Researcher: The target is a periplasmic heavy metal sensor from Muribaculaceae, possibly just one domain of it, and the binder is a 73-residue miniprotein.

Target: MNFKHITYLLLGLTLLITSAPGIYAQDNKRKPDRKEWFRQMRQFKHKFLVKELSLTQQQQDDFFPVYDSMQEEIEKLQRATNQTCRKISRSEKAVSDADYLHAARQATELKAREGAIEEMYFDKFSQVLTPKQMFQLHAAERKFTREIMRQHSKMAKRKNNK

Starting binder: TLLELFVRLGNAKGNPEEAERVMGEIAEALKEKLEDDEDLDVDEAVDFVYAAYQDFLETGDEEQFYYNMNYLL

This is the structural model for those sequences.
């Protein structure tokens, strides 16, 4: 039931964010609660990792605050990179060579800088997780990515809804 | 790069012809990037980009869109 249950929860969270409170509260329909969406995605990922790593309650209490801090640093880096690239792409005025090179370097270094952040947190995680759980963490994150992609793909309902 | 293509896709809101053209370029880039990937399926990745873009057209939320796209970088 794991993946199907997670699938249903992810679909429910997405529909909840976009459908219920905003549409019935005047103009709230046009302003989806972005903050709540990200909070629910984070909680969904927590539940996924608890199951995948078989985390004890103590491990959950000690691990997730540190894990979330690392994720926030990575997300901030990603947002900064995306914003730089978006600004360059949208510019109606000539973009300087320096600005092009800055954006290109930022994009090129993104994954390496994400890895550096992960490295900074490794010892903190190892104090809470078992060595086996530490090894499984990378696979669990890849599995979560695959699950997210699979769920969004199914929700697309593309050509078959003519 | 793939990041540049995602940015172009997000900027193509309101221009369905450009969006379709960029989606084609994204599909080709993902085929190359994921050719030997044992974990990620190219067709599911393309569908994921399409679904995320459709959600973006409905919500207008760029932050959610680029957050989702970062899974593929």
């Amino acid at each position: 039931m794991n993946f199907k249950h997670i699938t249903y929860l992810l679909l429910g969270l997405t529909l909840l964010i976009t459908s219920a409170p905003g549409i019935y509260a005047q103009d709230n329909k046009r302003k989806p609660d972005r903050k709540e969406w990200f909070r629910q995605m984070r909680q969904f990922k927590h539940k996924f990792l608890v199951k995948e790593l078989s985390l004890t309650q103590q491990q959950q209490d000690d691990f997730f605050p540190v894990y979330d801090s690392m994720q926030e640093e990575i997300e901030k880096l990603q947002r900064a990179t995306n914003q730089t690239c978006r600004k360059i792409s949208r510019s109606e005025k000539a973009v300087s060579d320096a600005d092009y090179l800055h954006a290109a370097r930022q994009a090129t270094e993104l994954k390496a800088r994400e890895g550096a952040i992960e490295e900074m947190y490794f010892d903190k995680f190892s104090q809470v997780l078992t060595p086996k759980q530490m090894f499984q963490l990378h696979a669990a994150e890849r599995k979560f990515t695959r699950e997210i992609m699979r769920q969004h793909s199914k929700m697309a309902k593309r050509k078959n809804n003519k | 790069t793939l990041l540049e293509l995602f940015v172009r896709l997000g900027n193509a809101k309101g221009n369905p012809e450009e969006a379709e053209r960029v989606m084609g370029e994204i599909a080709e880039a993902l085929k190359e990037k994921l050719e030997d990937d044992e974990d990620l399926d190219v067709d599911e990745a393309v569908d994921f980009v399409y679904a995320a873009y459709q959600d973006f057209l409905e919500t207008g939320d760029e932050e959610q869109f680029y957050y989702n796209m970062n899974y593929l970088l």

How does the starting design sit?

Modeller: It lies across an arginine-rich helical surface. The binder's first helix meets target Cys85, Arg86 and Arg90, while its third rests against target Ile148, Met149 and His152. The fourth reaches target Trp37, Phe38 and Phe144, and several binder acids pair with target arginines. These structures and outcomes are all computed, and no binder here has been made or measured.

Researcher: Taking that as the parent, what about Val7 to Ile with Gln64 to Ile?

Modeller: This mutant is predicted to be beneficial and becomes the parent. Ile7 keeps valine's contacts with target Cys85 and Arg86. Ile64 stays against target Trp37 and Phe38 and adds Arg34. A nonpolar side chain plausibly suits those rings better than an amide, though either substitution could be responsible.

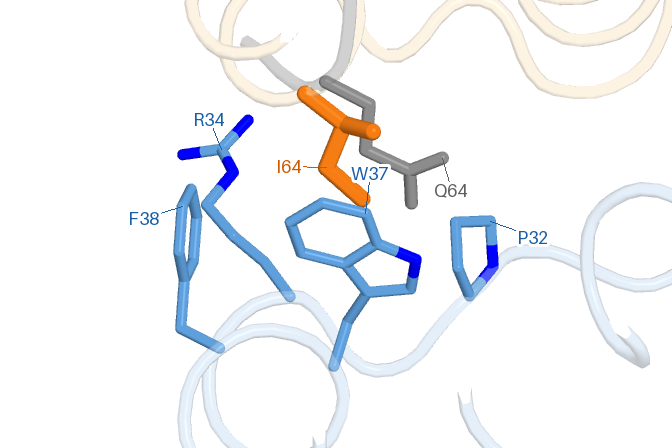
Gln64 to Ile beside target Arg34, Trp37 and Phe38, with the old side chain gray, the new orange and target residues blue. Dashes in these pictures mark polar contacts in a single prediction; only those that persist from model to model count as bonds in the text.

Researcher: Met23 to Arg, Asn70 to Gln and Leu73 to Phe?

Modeller: Together they are computed to be strongly unfavorable, so the parent stays. In the parent, Asn70 rests on target Gln78, Leu73 grazes target Lys111, and Met23 has no steady partner. The mutant cannot be placed reliably, leaving the cause unclear.

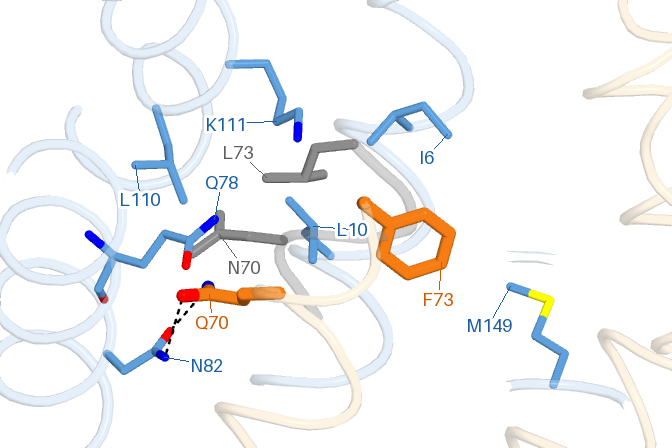
Asn70 to Gln and Leu73 to Phe near target Gln78 and Lys111.

Researcher: What does Tyr66 to Asp do?

Modeller: It is expected to make a stronger binder, and it carries forward. Tyrosine lies against target Asn82 and Arg86. Aspartate keeps the first contact and turns the second into a salt bridge, while binder Asn11 gains a hydrogen bond to Arg86. Complementing that arginine's charge probably explains the gain.

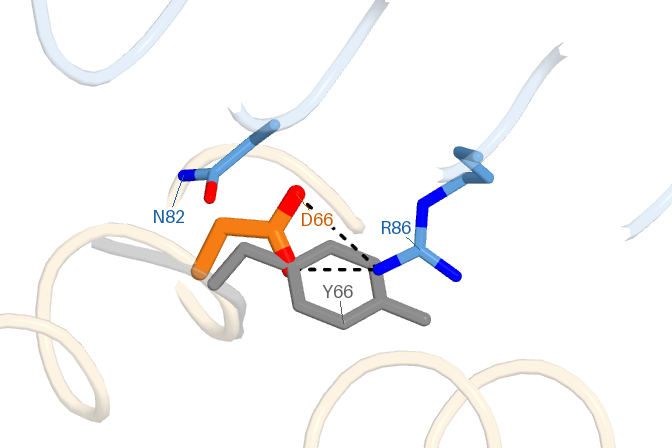
Tyr66 to Asp with target Asn82 and Arg86.

Researcher: And Glu63 to Ala with Asp66 to Ala?

Modeller: That pair is predicted to be deleterious and is dropped. Position 63 loses its salt bridge to target Arg34 and its contact with Arg79, and position 66 loses its bridge to target Arg86. The binder also shifts. Lost charge pairing is a likely cause, though the substitutions cannot be separated.

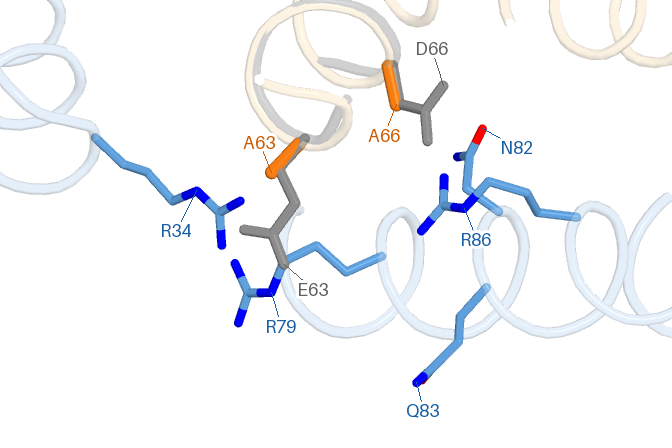
Glu63 to Ala and Asp66 to Ala near target Arg34, Arg79 and Arg86.

Researcher: How about Thr1 to Ser, Glu4 to Met and Asn11 to Asp?

Modeller: The combination is computed to be favorable, giving a new parent. Asp11 replaces hydrogen bonds to target Arg86 and Arg90 with salt bridges and keeps the bond to Ser89. Met4 reaches target Cys85, where glutamate had no steady contact, and position 1 remains unengaged. Both the charge and the added packing may help.

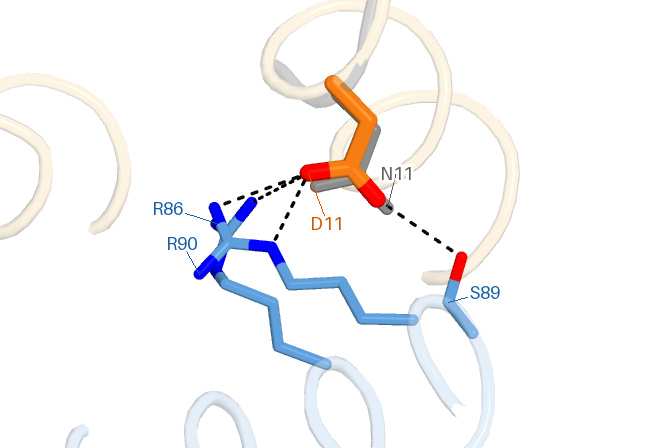
Asn11 to Asp with target Arg86, Ser89 and Arg90.

Researcher: Asp39 to Tyr, Asp55 to Glu and Leu72 to Phe?

Modeller: These are predicted to be neutral, and the parent is retained. Tyr39 trades a salt bridge with target Arg142 for packing against Ala139, Arg142 and Lys143. Glu55 hydrogen-bonds to target His152, and Phe72 meets target Met149 as leucine does. Binder Tyr71 loses target Phe144, so gains and losses may cancel.

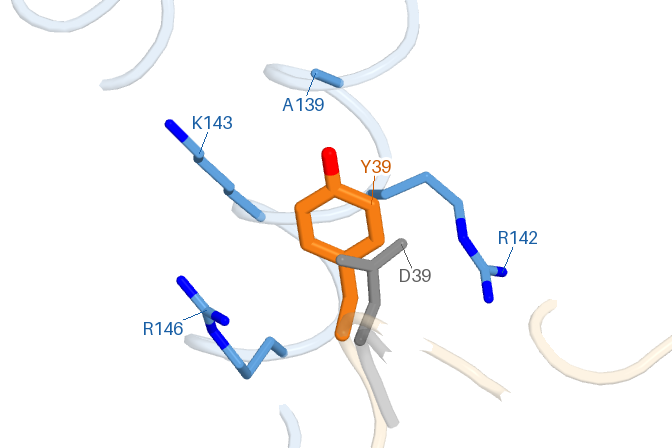
Asp39 to Tyr near target Ala139, Arg142 and Lys143.

Researcher: What happens with Gly10 to Pro, Ala52 to Val and Tyr71 to Met?

Modeller: A stronger binder is expected, and all three are kept. Met71 retains target Phe144 and Thr145 and adds Ile148, perhaps because a flexible chain fits this largely nonpolar patch. Pro10 only brushes target Arg86, like glycine, and Val52 now skims target His152. The gain, which no single substitution can claim, comes despite binder Asp11 losing its bonds to target Arg86 and Ser89.

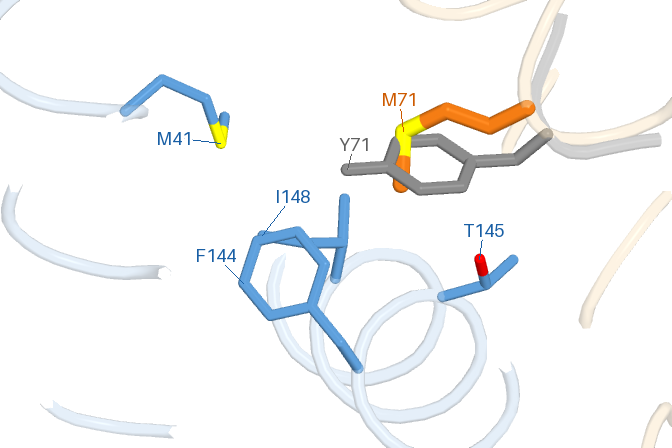
Tyr71 to Met with target Phe144, Thr145 and Ile148.

Researcher: Ile7 to Arg on its own?

Modeller: It is computed to be unfavorable, so isoleucine stays. Ile7 nestles against target Asn82, Cys85 and Arg86. Arginine hydrogen-bonds to Asn82 but leaves Cys85 and brings positive charge close to Arg86. Repulsion and lost packing probably outweigh the new bond.

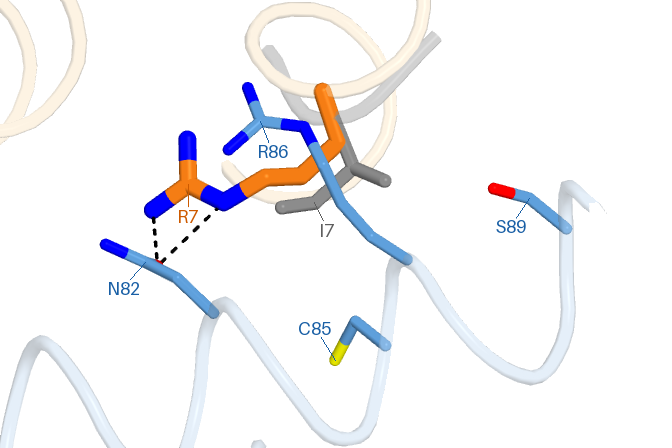
Ile7 to Arg among target Asn82, Cys85 and Arg86.

Researcher: What about Ile7 to Phe, Glu44 to Gly and Glu63 to Asp?

Modeller: This mutant is expected to be a much weaker binder and is set aside. Phe7 keeps isoleucine's partners, but Gly44 loses the salt bridge to target Arg150. The shorter Asp63 holds target Arg34 while losing Phe38 and Arg79. Glycine may also loosen the binder's third helix, so several causes are possible.

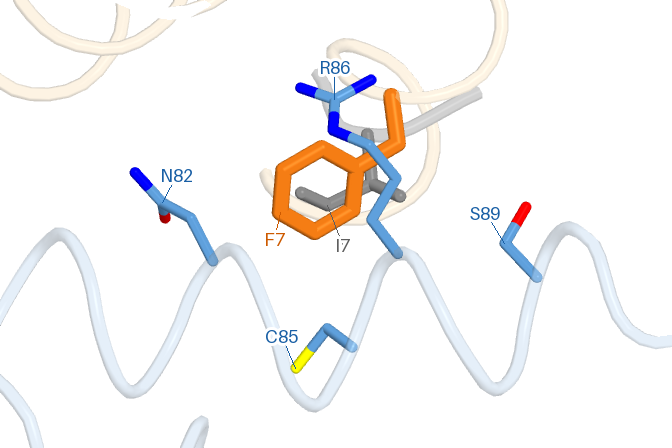
Ile7 to Phe among target Asn82, Cys85 and Arg86.

Researcher: Pro10 to Val, Asp43 to Met and Phe48 to Ile?

Modeller: They are predicted to be strongly deleterious, leaving the parent unchanged. Ile48 keeps target Met149 and His152 but exchanges Ile148 for Ser153. Val10 touches the target only lightly, and Met43 finds no steady partner. The binder shifts, and its Asp37 and Leu40 lose target Arg142. Removing the ring may unsettle the fit.

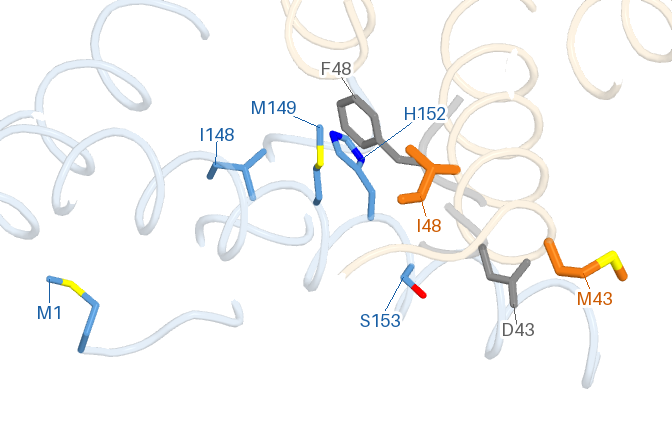
Phe48 to Ile and Asp43 to Met, with target Ile148, Met149, His152 and Ser153.

Researcher: How do Leu40 to Phe, Glu63 to Gln and Leu73 to Gln fare?

Modeller: Little change in binding is predicted, so the parent stands. Phe40 adds target Met149 to leucine's contacts, and Gln73 makes a backbone hydrogen bond with target Lys111. Gln63 gives up salt bridges to target Arg34 and Arg79, and binder Glu44 loses its bridge to target Arg150. Either those bridges matter little or the new contacts compensate.

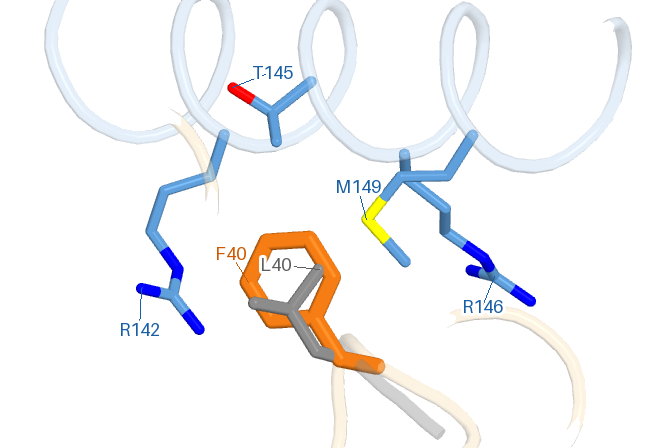
Leu40 to Phe with target Arg142, Thr145, Arg146 and Met149.

Researcher: Ile7 to Leu, Phe48 to Ile and Tyr50 to His?

Modeller: The set is computed to be unfavorable and is not kept. Leu7 gains a backbone hydrogen bond with target Arg86 but loses Cys85, and position 50 has no steady contact either way. Ile48 again loses target Ile148, and binder Asp37 and Leu40 again lose target Arg142. That repetition casts suspicion on Ile48 without isolating it.

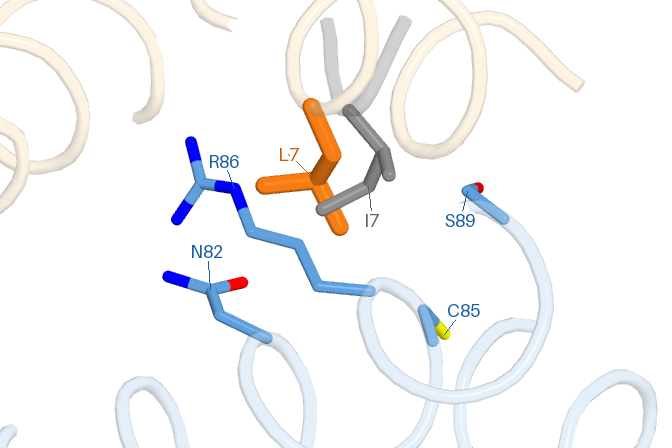
Ile7 to Leu near target Asn82, Cys85 and Arg86.

Researcher: And Asp47 to Trp with Phe48 to Tyr?

Modeller: Expect a weaker binder, so neither carries forward. Trp47 spreads over target Ser153, Ala156, Lys157 and Asn160 but loses aspartate's hydrogen bond to Ser153. Tyr48 keeps phenylalanine's partners, while binder Glu44 loses its bridge to target Arg150. The wider contact may not repay those polar losses, or the added hydroxyl may suit its nonpolar neighbors poorly.

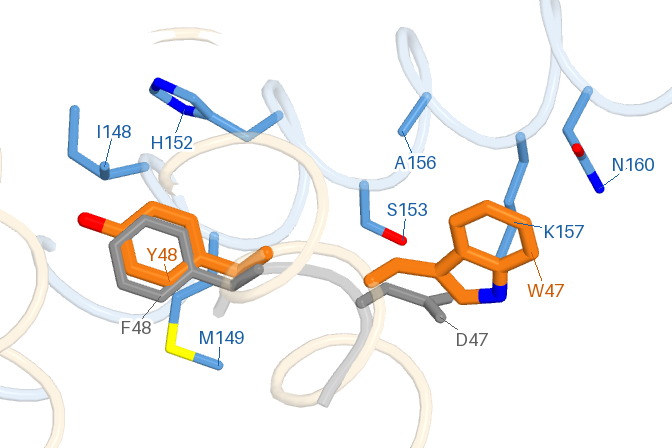
Asp47 to Trp and Phe48 to Tyr near target Ile148, His152, Ser153 and Lys157.

Researcher: What of Glu20 to Asp, Glu62 to Lys and Glu63 to Asp?

Modeller: The mutant is predicted to be deleterious, and the parent remains. Lys62 replaces a salt bridge to target Arg90 with positive charge near both Arg86 and Arg90, a likely penalty. Asp63 again falls short of target Phe38 and Arg79, while position 20 makes no steady contact.

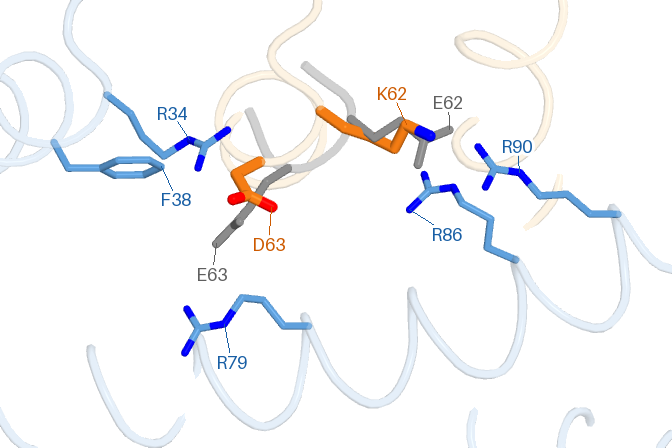
Glu63 to Asp and Glu62 to Lys with target Arg34, Arg79, Arg86 and Arg90.

Researcher: Pro10 to Asn and Asp47 to Leu?

Modeller: These are computed to be highly unfavorable and are discarded. Pro10 only skims target Arg86, and leucine cannot reproduce Asp47's side-chain hydrogen bond to target Ser153. No dependable binding arrangement emerges, however, so contacts cannot settle the reason.

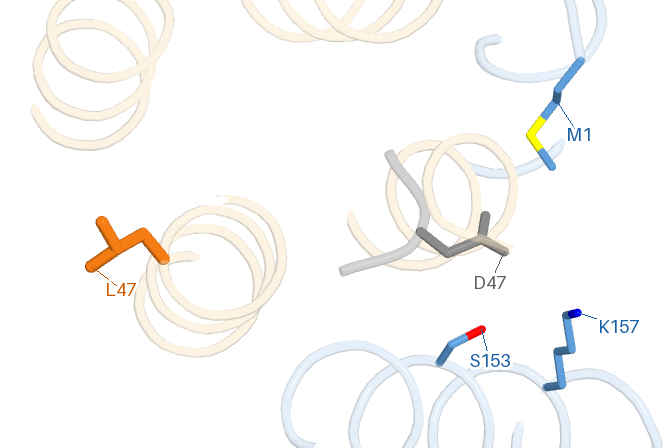
Asp47 to Leu, overlaid on the parent's pose, near target Ser153 and Lys157.

Researcher: Phe6 to Gln, Asp39 to Gln and Asp66 to His?

Modeller: This mutant is expected to be a weaker binder, so the parent holds. Position 6 stays marginal. Gln39 trades its salt bridge with target Arg142 for packing and a backbone hydrogen bond with Arg146. His66 loses target Asn82 and offers Arg86 a hydrogen bond in place of a salt bridge, which fits a preference for aspartate there.

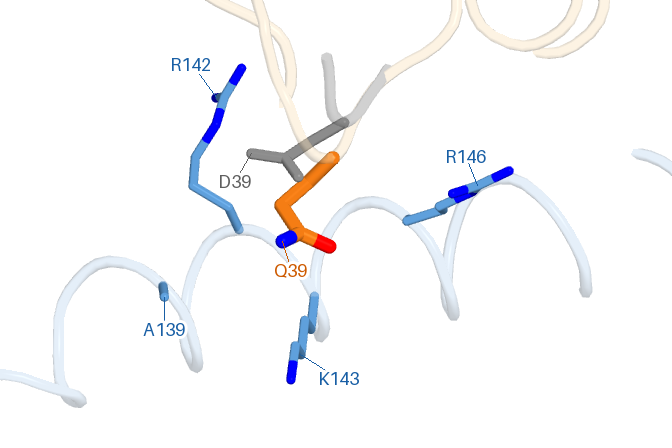
Asp39 to Gln near target Arg142, Lys143 and Arg146.

Researcher: Which design is best overall?

Modeller: The current parent, which is expected to be a much stronger binder than the start and has a confidently modelled interface. It carries Ser1, Met4, Ile7, Pro10, Asp11, Val52, Ile64, Asp66 and Met71.

Final binder: SLLMLFIRLPDAKGNPEEAERVMGEIAEALKEKLEDDEDLDVDEAVDFVYAVYQDFLETGDEEIFDYNMNMLL

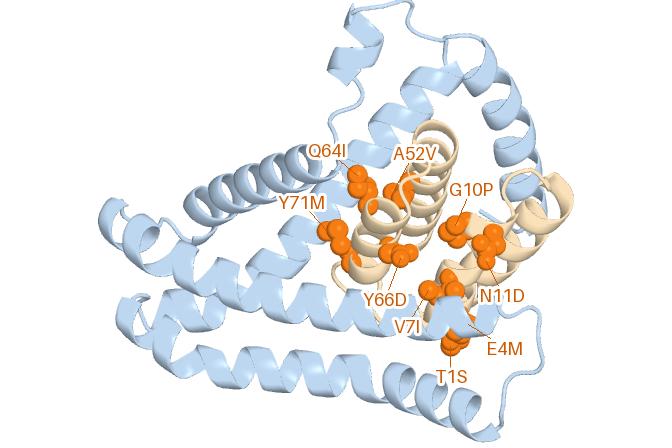
The final complex, with the target pale blue, the binder pale orange and changed side chains as orange spheres.

Researcher: So what does this target want from a binder?

Modeller: The predictions favor acids facing target Arg86 and Arg90, most clearly binder Asp66, supported by Asp11 and Glu62. They also favor nonpolar side chains: Met4 and Ile7 at target Cys85, Ile64 at target Trp37 and Phe38, and Phe48 and Met71 around target Ile148. Binder Asp47 at target Ser153 and Glu63 between target Arg34 and Arg79 look worth keeping, although glutamine at 63 is tolerated in one combination.

They disfavor positive charge at binder positions 7 and 62, shortening Glu63, and replacing Phe48, Asp47 or Asp66. Only Tyr66 to Asp and Ile7 to Arg appear as single substitutions, so the firmest predicted preference is for negative rather than positive charge beside target Arg86.